# Antibody variants against an MqsR family toxin

The target is a type II toxin-antitoxin system MqsR family toxin from Pseudomonadota.

Target sequence: MPVKRTPHHDLKAIQAKFADVDTLEITSKAARDAQKIGYSLEDIVDVVQALEPGDFIKSETAHNPPNHRLWHDTYNIPCDGLWLYLKFAGETLIDVVLTSFKEV

Starting antibody Fv, numbered sequentially along each chain: VH: QVQLVQSGAEVKKPGSSVKVSCKASGYDFSSSRISWVRQAPGQGLEYLGYILVNDGKANYNDKFKGRVTITADKSTSTAYMELSSLRSEDTAVYYCARRPAEDDKGPGGVWGQGTMVTVSS VL: DVVMTQSPLSLPVTLGQPASISCRSSQSLQHNGGSNHLYWFQQRPGQSPRRLIYKASNRVSGVPDRFSGSGSGTDFTLKISRVEAEDVGVYYCMQDLQPPLTFGQGTKLEIK

The two are predicted to dock like this:
């Protein structure tokens, strides 16, 4: 299963795409998990904008089901005294979605 | 406009308990985290803990574990902090606060006005 | 817990003169060569704290430009270029890198 040490999706491009609540693409599960730990949709946008290259953990292709074109970019960001786990999944920037937002 | 409005000052005897309220308005209370901080006269800020309003789970600074209880009522948009077995050292102003924002694009870091709790023998 | 140590604890200043407040953390507040998770708060007499500086050096909207933050790693400074009467109060540094959130002891700024 391919794993990269650089983001597959350009971080600045993700940040530009998800710059406000109306443009945020997020799964229902990720949004609900964020709400459980005190992050509204506006807060999620703010956390995405706060991501830095040093927060990147790994990029890997999907494995359930396997899809060599679908890349998961994982970030850990320290925020508000928590460590947050964010994951962006997509084949290209056009279809990328925030699929995880939870405490590490 | 995001606001946190706290209950009024209290005078308590040692060994009793106090319950401070924090009523929220202007944002989605149900998906928020409310923190509690206190400040003894002439001293700095001390973190007590927080509540995740969505599921009602609280987390406490170990220093206060066993004496502090933090709760929330979604129907009234109100968080509560109760401190038991009061001592004179618990005399302080108690604040509720909404989490500080990392990227302040609007009102960030919202604090209640504070509640003075005086414990005197 | 991350220990935050401020100096001085008391800072008498003449109006119009600069002021400088130091904050030192027991461990680095810089995450992987990125931002420093250090914040400065102001508490005017009888008021709640308000955030002045986030991520070590960024002014919160509405904070006068006479306030500036600097530093990296474990050593941070808040400066006021020309102290005004409204600046009287207590200043706190805080970190949010490691739970629990911790504050410095505070620096009381007074006009002498």
């Amino acid at each position: 299963m391919p794993v990269k040490r650089t983001p597959h999706h350009d971080l600045k491009a993700i940040q530009a795409k998800f710059a406000d609540v109306d443009t945020l693409e997020i799964t229902s599960k990720a949004a609900r998990d964020a709400q459980k730990i005190g992050y509204s949709l506006e807060d999620i946008v703010d956390v995405v904008q706060a991501l830095e290259p040093g927060d990147f953990i790994k990029s890997e292709t999907a494995h359930n089901p396997p899809n060599h074109r679908l890349w998961h970019d994982t970030y850990n960001i320290p925020c508000d005294g928590l460590w947050l786990y964010l994951k962006f999944a997509g084949e290209t920037l056009i279809d990328v979605v925030l699929t995880s937002f939870k405490e590490v | 406009q995001v606001q946190l409005v706290q209950s009024g000052a209290e005078v308590k005897k040692p060994g009793s308990s106090v319950k401070v309220s924090c009523k929220a308005s202007g944002y989605d209370f149900s998906s928020s985290r409310i923190s509690w901080v206190r400040q003894a006269p002439g001293q700095g800020l001390e973190y007590l803990g927080y509540i995740l309003v969505n599921d009602g789970k609280a987390n406490y600074n170990d220093k206060f574990k066993g004496r502090v209880t933090i709760t929330a009522d979604k129907s009234t948009s109100t968080a509560y902090m109760e401190l038991s077995s009061l001592r004179s050292e618990d005399t302080a102003v108690y604040y509720c606060a909404r989490r500080p924002a990392e990227d302040d694009k609007g009102p960030g870091g919202v604090w209640g006005q504070g509640t003075m709790v005086t414990v005197s023998s | 817990d991350v220990v935050m140590t401020q100096s001085p604890l008391s800072l008498p200043v003449t109006l119009g003169q600069p002021a400088s407040i130091s904050c030192r953390s027991s461990q680095s507040l810089q995450h992987n060569g990125g931002s420093n998770h250090l914040y400065w708060f102001q508490q005017r007499p009888g008021q709640s704290p308000r955030r002045l500086i986030y991520k070590a050096s960024n002014r919160v909207s509405g904070v006068p430009d006479r306030f500036s933050g600097s530093g990296s790693g474990t050593d941070f400074t808040l400066k006021i270029s020309r102290v005004e009467a409204e600046d009287v109060g207590v200043y706190y540094c805080m970190q949010d890198l490691q739970p629990p959130l911790t504050f410095g002891q505070g620096t009381k700024l007074e006009i002498k």

Every structure and binding outcome here is a computational prediction, not a measurement.

## CDR-H2 and the light-chain loops

Does heavy-chain N54Y make the antibody bind the target better? Yes, predicted binding goes up. Asparagine and tyrosine both rest against target Q35 and K36 from this CDR-H2 position, so the larger ring may simply cover that stretch of helix more fully. This variant becomes the running best.

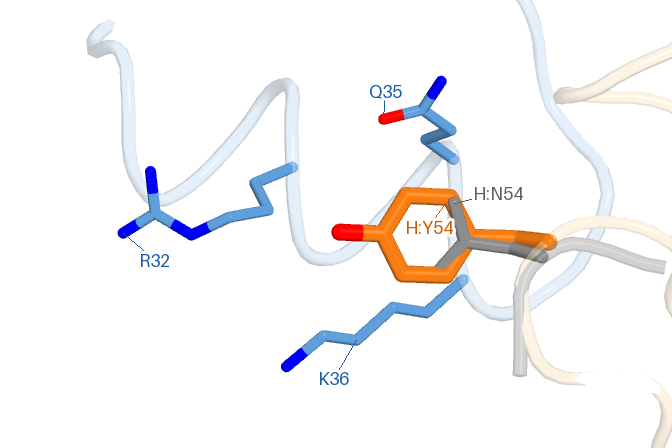
Heavy-chain N54Y near target R32, Q35 and K36, with the old side chain gray, the new one orange and target residues blue. Dashes in these pictures mark polar contacts in a single prediction; some don't hold up in repeat predictions, and the text doesn't count them.

Would light-chain H37L make the binder better? Probably not; it looks far worse in the prediction. The CDR-L1 histidine lies against target P78, whereas the leucine variant cannot be placed reliably on the target. A flat ring may suit proline better than a branched side chain does. Histidine stays.

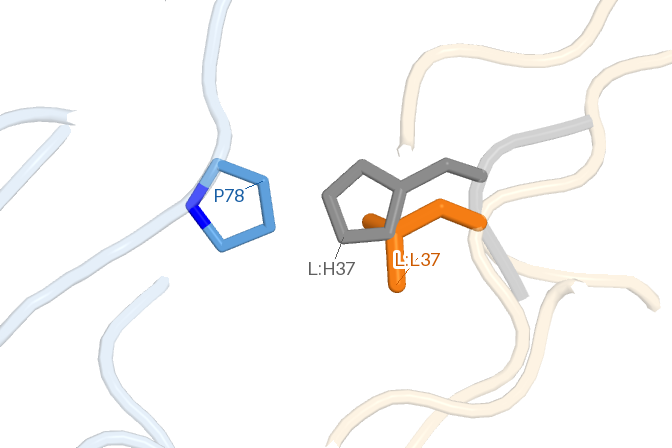
Light-chain H37L beside target P78.

Is binding impaired by light-chain S35K and D96E together? Yes, it is predicted to weaken. In CDR-L1, lysine keeps the backbone hydrogen bond to target E52 but loses serine's side-chain bond. In CDR-L3, glutamate retains the bonds to target D80 and G81 and reaches C79, yet still puts a negative charge near D80. Either mutation could be responsible, and neither is kept.

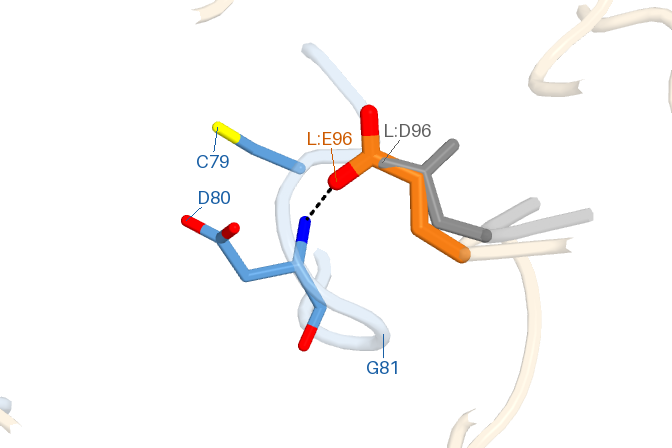
Light-chain D96E with target C79, D80 and G81.

## The heavy-chain arginines and the CDR1 and CDR2 loops

Does heavy-chain R98H improve binding? No, predicted binding is far worse. The CDR-H3 arginine forms a salt bridge with target D43; with the shorter, mostly neutral histidine, no dependable binding arrangement emerges. Arginine may also support the shape of its loop, so the bridge need not be the whole explanation. R98 is retained.

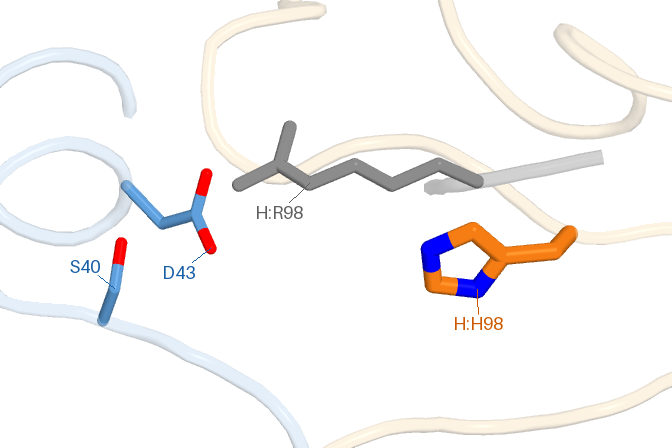
Heavy-chain R98H with target S40 and D43.

Would light-chain H37Y make a better binder? Probably, yes; the prediction improves. Tyrosine preserves the contact with target P78, plausibly offering it a broader aromatic face. Elsewhere, light-chain K55 gains a salt bridge to target E52 and light-chain P99 meets target W83, while light-chain H31 leaves target P78. The mutation joins the running best.

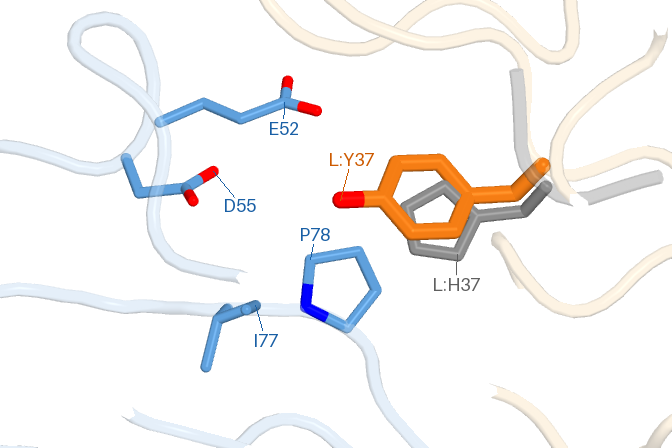
Light-chain H37Y among target E52, D55, I77 and P78.

Is binding impaired by heavy-chain R33T with R99A? Yes, severely, according to the prediction. In CDR-H1, R33 hydrogen-bonds to the backbone of target D80 and touches L82. In CDR-H3, R99 contacts target Y39 and forms salt bridges with D43 and D80. The short, uncharged replacements yield no trustworthy complex, suggesting that this acidic surface needs at least one of these arginines. Both arginines stay.

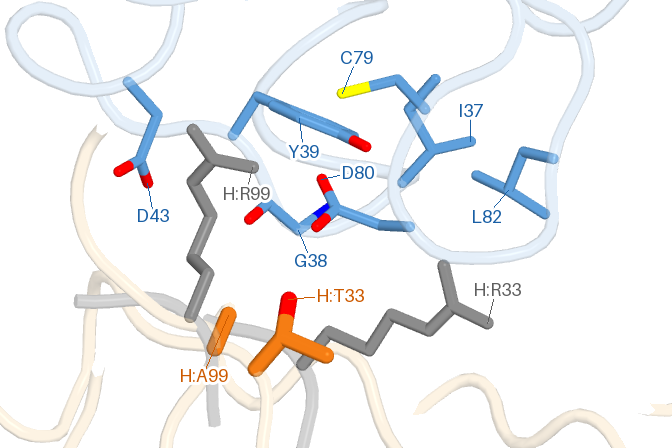
Heavy-chain R33T and R99A laid onto the earlier design's pose, near target Y39, D43, D80 and L82.

Do heavy-chain S32T and Y50N strengthen binding? No, computed binding falls sharply. Serine and threonine in CDR-H1 both merely graze target G38. In CDR-H2, tyrosine brushes target L82, while asparagine makes no consistent contact. Such faint contacts do not explain so large a drop, and the pair is discarded.

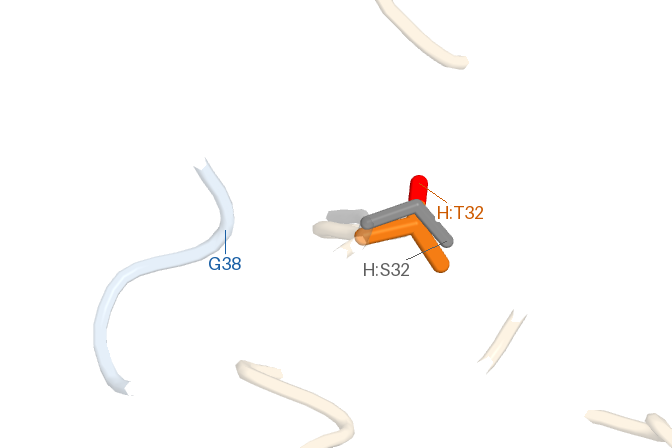
Heavy-chain S32T near target G38.

Would heavy-chain Y54G with light-chain H31R improve the binder? Probably not; predicted binding looks about the same. Glycine gives up most of the packing against target Q35 and K36. The light-chain histidine bonds to target D55 and touches W83, whereas arginine forms salt bridges with target E52 and D55 and contacts A50, I77 and P78. The antibody also shifts, separating heavy-chain R98 from target D43. Gains and losses may cancel, and the running best is unchanged.

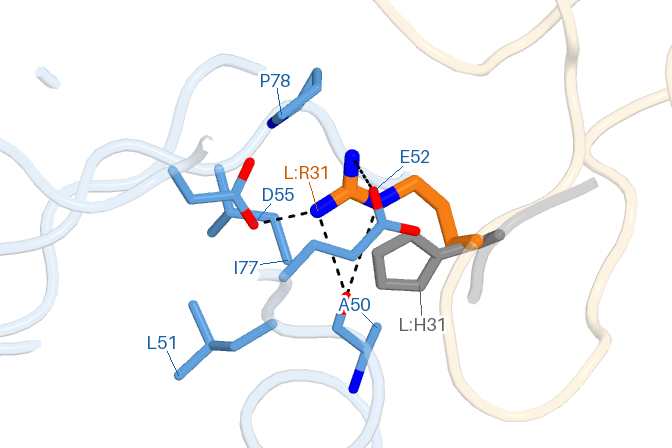
Light-chain H31R near target A50, E52, D55, I77 and P78, with the old binder laid onto the new pose.

## CDR-H3 and the neighboring loops

Is binding impaired by heavy-chain E102F and D103P? Not at all; it is predicted to improve. Glutamate only skims target D46, but phenylalanine settles against target D46, V47, C79 and D80. Proline meets target D46, where aspartate has no stable contact. Heavy-chain A101 gains a backbone bond to target D80, although heavy-chain R99 loses its salt bridge there. Replacing acids with nonpolar residues plausibly eases repulsion and adds packing. The mutations carry forward together, their separate contributions unknown.

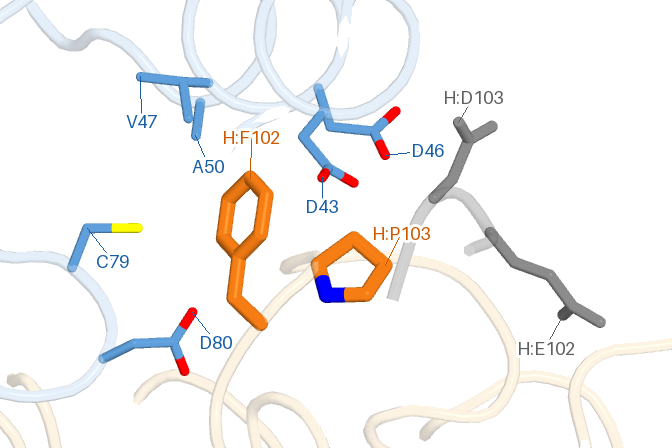
Heavy-chain E102F and D103P near target D46, V47, C79 and D80, with the old binder laid onto the new pose.

Does light-chain Y37Q help the antibody bind? No, modelled binding is much worse. Glutamine still touches target P78, so contact alone is not enough. Both histidine and tyrosine outperform their non-aromatic replacements here, suggesting that the ring matters. Tyrosine stays.

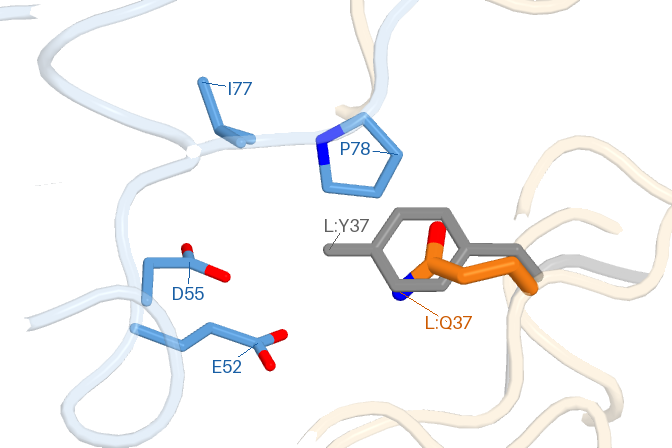
Light-chain Y37Q among target E52, D55, I77 and P78.

Would heavy-chain R99F and D104G make the binder better? Probably not; the prediction looks worse. Phenylalanine loses arginine's salt bridge to target D43 and hardly reaches D80. Heavy-chain position 104 remains peripheral, grazing target D46 instead of A50, and heavy-chain S31 loses its backbone bond to target Y39. The missing positive charge is a plausible cause, though it is not tested alone. Neither mutation is kept.

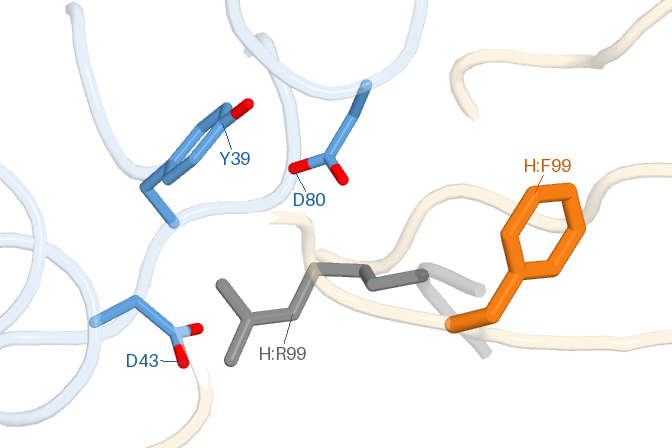
Heavy-chain R99F with target Y39, D43 and D80.

Is binding weakened by heavy-chain S31H and P100I? Not at all; predicted binding is enhanced. Histidine rests against target Q35, giving up serine's hydrogen bonds to target Q35 and Y39. Proline scarcely contacts target D80, whereas isoleucine bonds to it through the backbone, presumably using the amide hydrogen that proline lacks.

Heavy-chain R33 also gains a salt bridge to target D80, while heavy-chain R98 and light-chain K55 lose their bridges to target D43 and E52. Improvement despite this suggests that heavy-chain R98 matters for more than its bridge. Both mutations enter the running best, and neither can be credited alone.

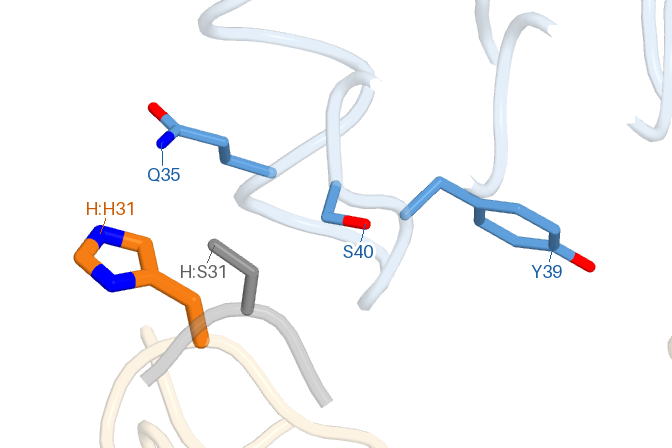
Heavy-chain S31H with target Q35, Y39 and S40.

## The CDR-H2 side of the interface

Does heavy-chain K57Y make the antibody bind better? No, predicted binding stays about the same. Neither residue makes lasting contact with the target, so the ring probably has nothing to add. Lysine remains.

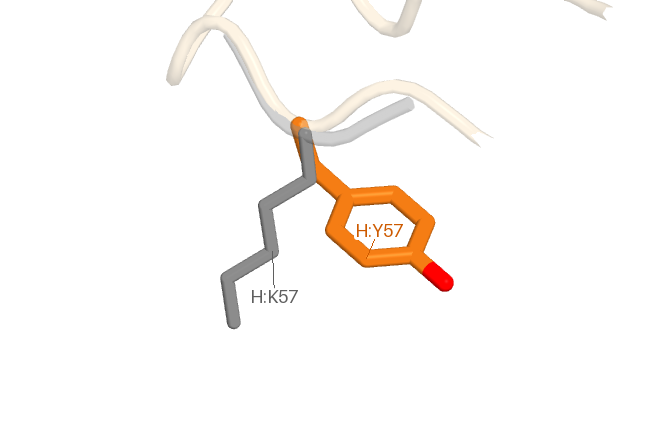
Heavy-chain K57Y, with no target residue close enough to be drawn.

Would heavy-chain L52I improve the binder? Probably not; computed binding looks worse. Both isomers lie against target I37, so the contacts do not explain the difference. Branching closer to the backbone may fit less comfortably. Leucine stays.

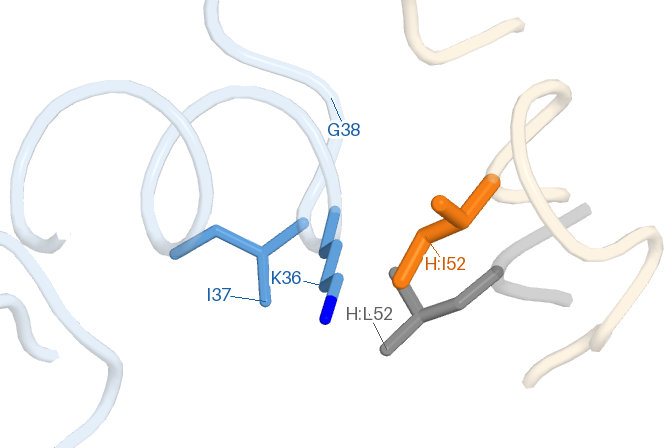
Heavy-chain L52I with target K36, I37 and G38.

Is binding impaired by heavy-chain L52R with A101Y? Yes, it is expected to suffer. Arginine keeps the contact with target I37 and adds a salt bridge to target E103. In CDR-H3, tyrosine keeps alanine's contacts with target D80 and also reaches C79. However, light-chain L97 loses contact with target P78. The bulkier residues may disturb the overall fit despite their added contacts, and neither is adopted.

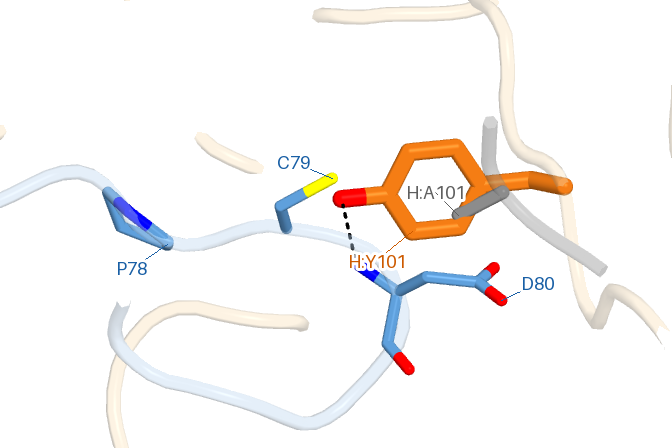
Heavy-chain A101Y with target P78, C79 and D80.

## The interface as a whole

The best design overall carries heavy-chain S31H, N54Y, P100I, E102F and D103P, together with light-chain H37Y. It is predicted to bind far better than the starting antibody, and its interface is modelled with confidence.

Final sequence: VH: QVQLVQSGAEVKKPGSSVKVSCKASGYDFSHSRISWVRQAPGQGLEYLGYILVYDGKANYNDKFKGRVTITADKSTSTAYMELSSLRSEDTAVYYCARRIAFPDKGPGGVWGQGTMVTVSS VL: DVVMTQSPLSLPVTLGQPASISCRSSQSLQHNGGSNYLYWFQQRPGQSPRRLIYKASNRVSGVPDRFSGSGSGTDFTLKISRVEAEDVGVYYCMQDLQPPLTFGQGTKLEIK

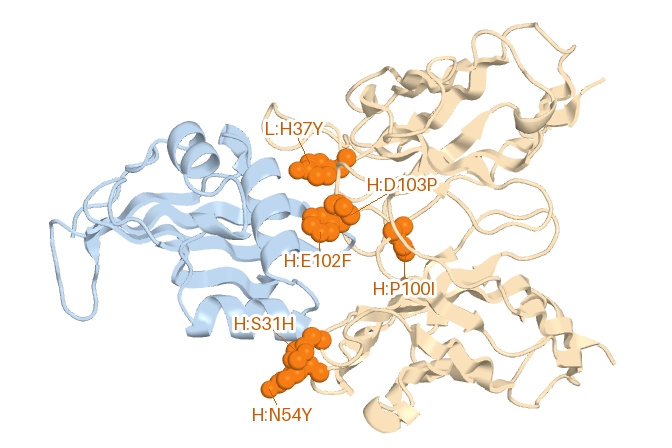
The final complex, with the target pale blue, the binder pale orange and side chains that differ from the start as orange spheres.

The predictions favor a binder that surrounds the target's D80 loop and covers the helix carrying D43, D46 and V47. Arginines at heavy-chain 33 and 99 pair with target D80 and D43, while the backbone at heavy-chain 100 and 101 hydrogen-bonds to target D80. At heavy-chain 102 and 103, phenylalanine and proline together are preferred to acidic residues.

Around this center, the predictions favor tyrosine at light-chain 37 against target P78, tyrosine at heavy-chain 54 against target K36, and leucine at heavy-chain 52 against target I37. The favored design also keeps light-chain S35 bonded to target E52, light-chain D96 bonded to the backbone of target D80 and G81, and nonpolar light-chain L97 against target P78 and W83.

They argue against leucine or glutamine at light-chain 37, replacing heavy-chain R98 with histidine, stripping the arginines from heavy-chain 33 and 99, and changing heavy-chain S32 and Y50 together. Residues with little target contact can still matter, and an added salt bridge does not guarantee better predicted binding.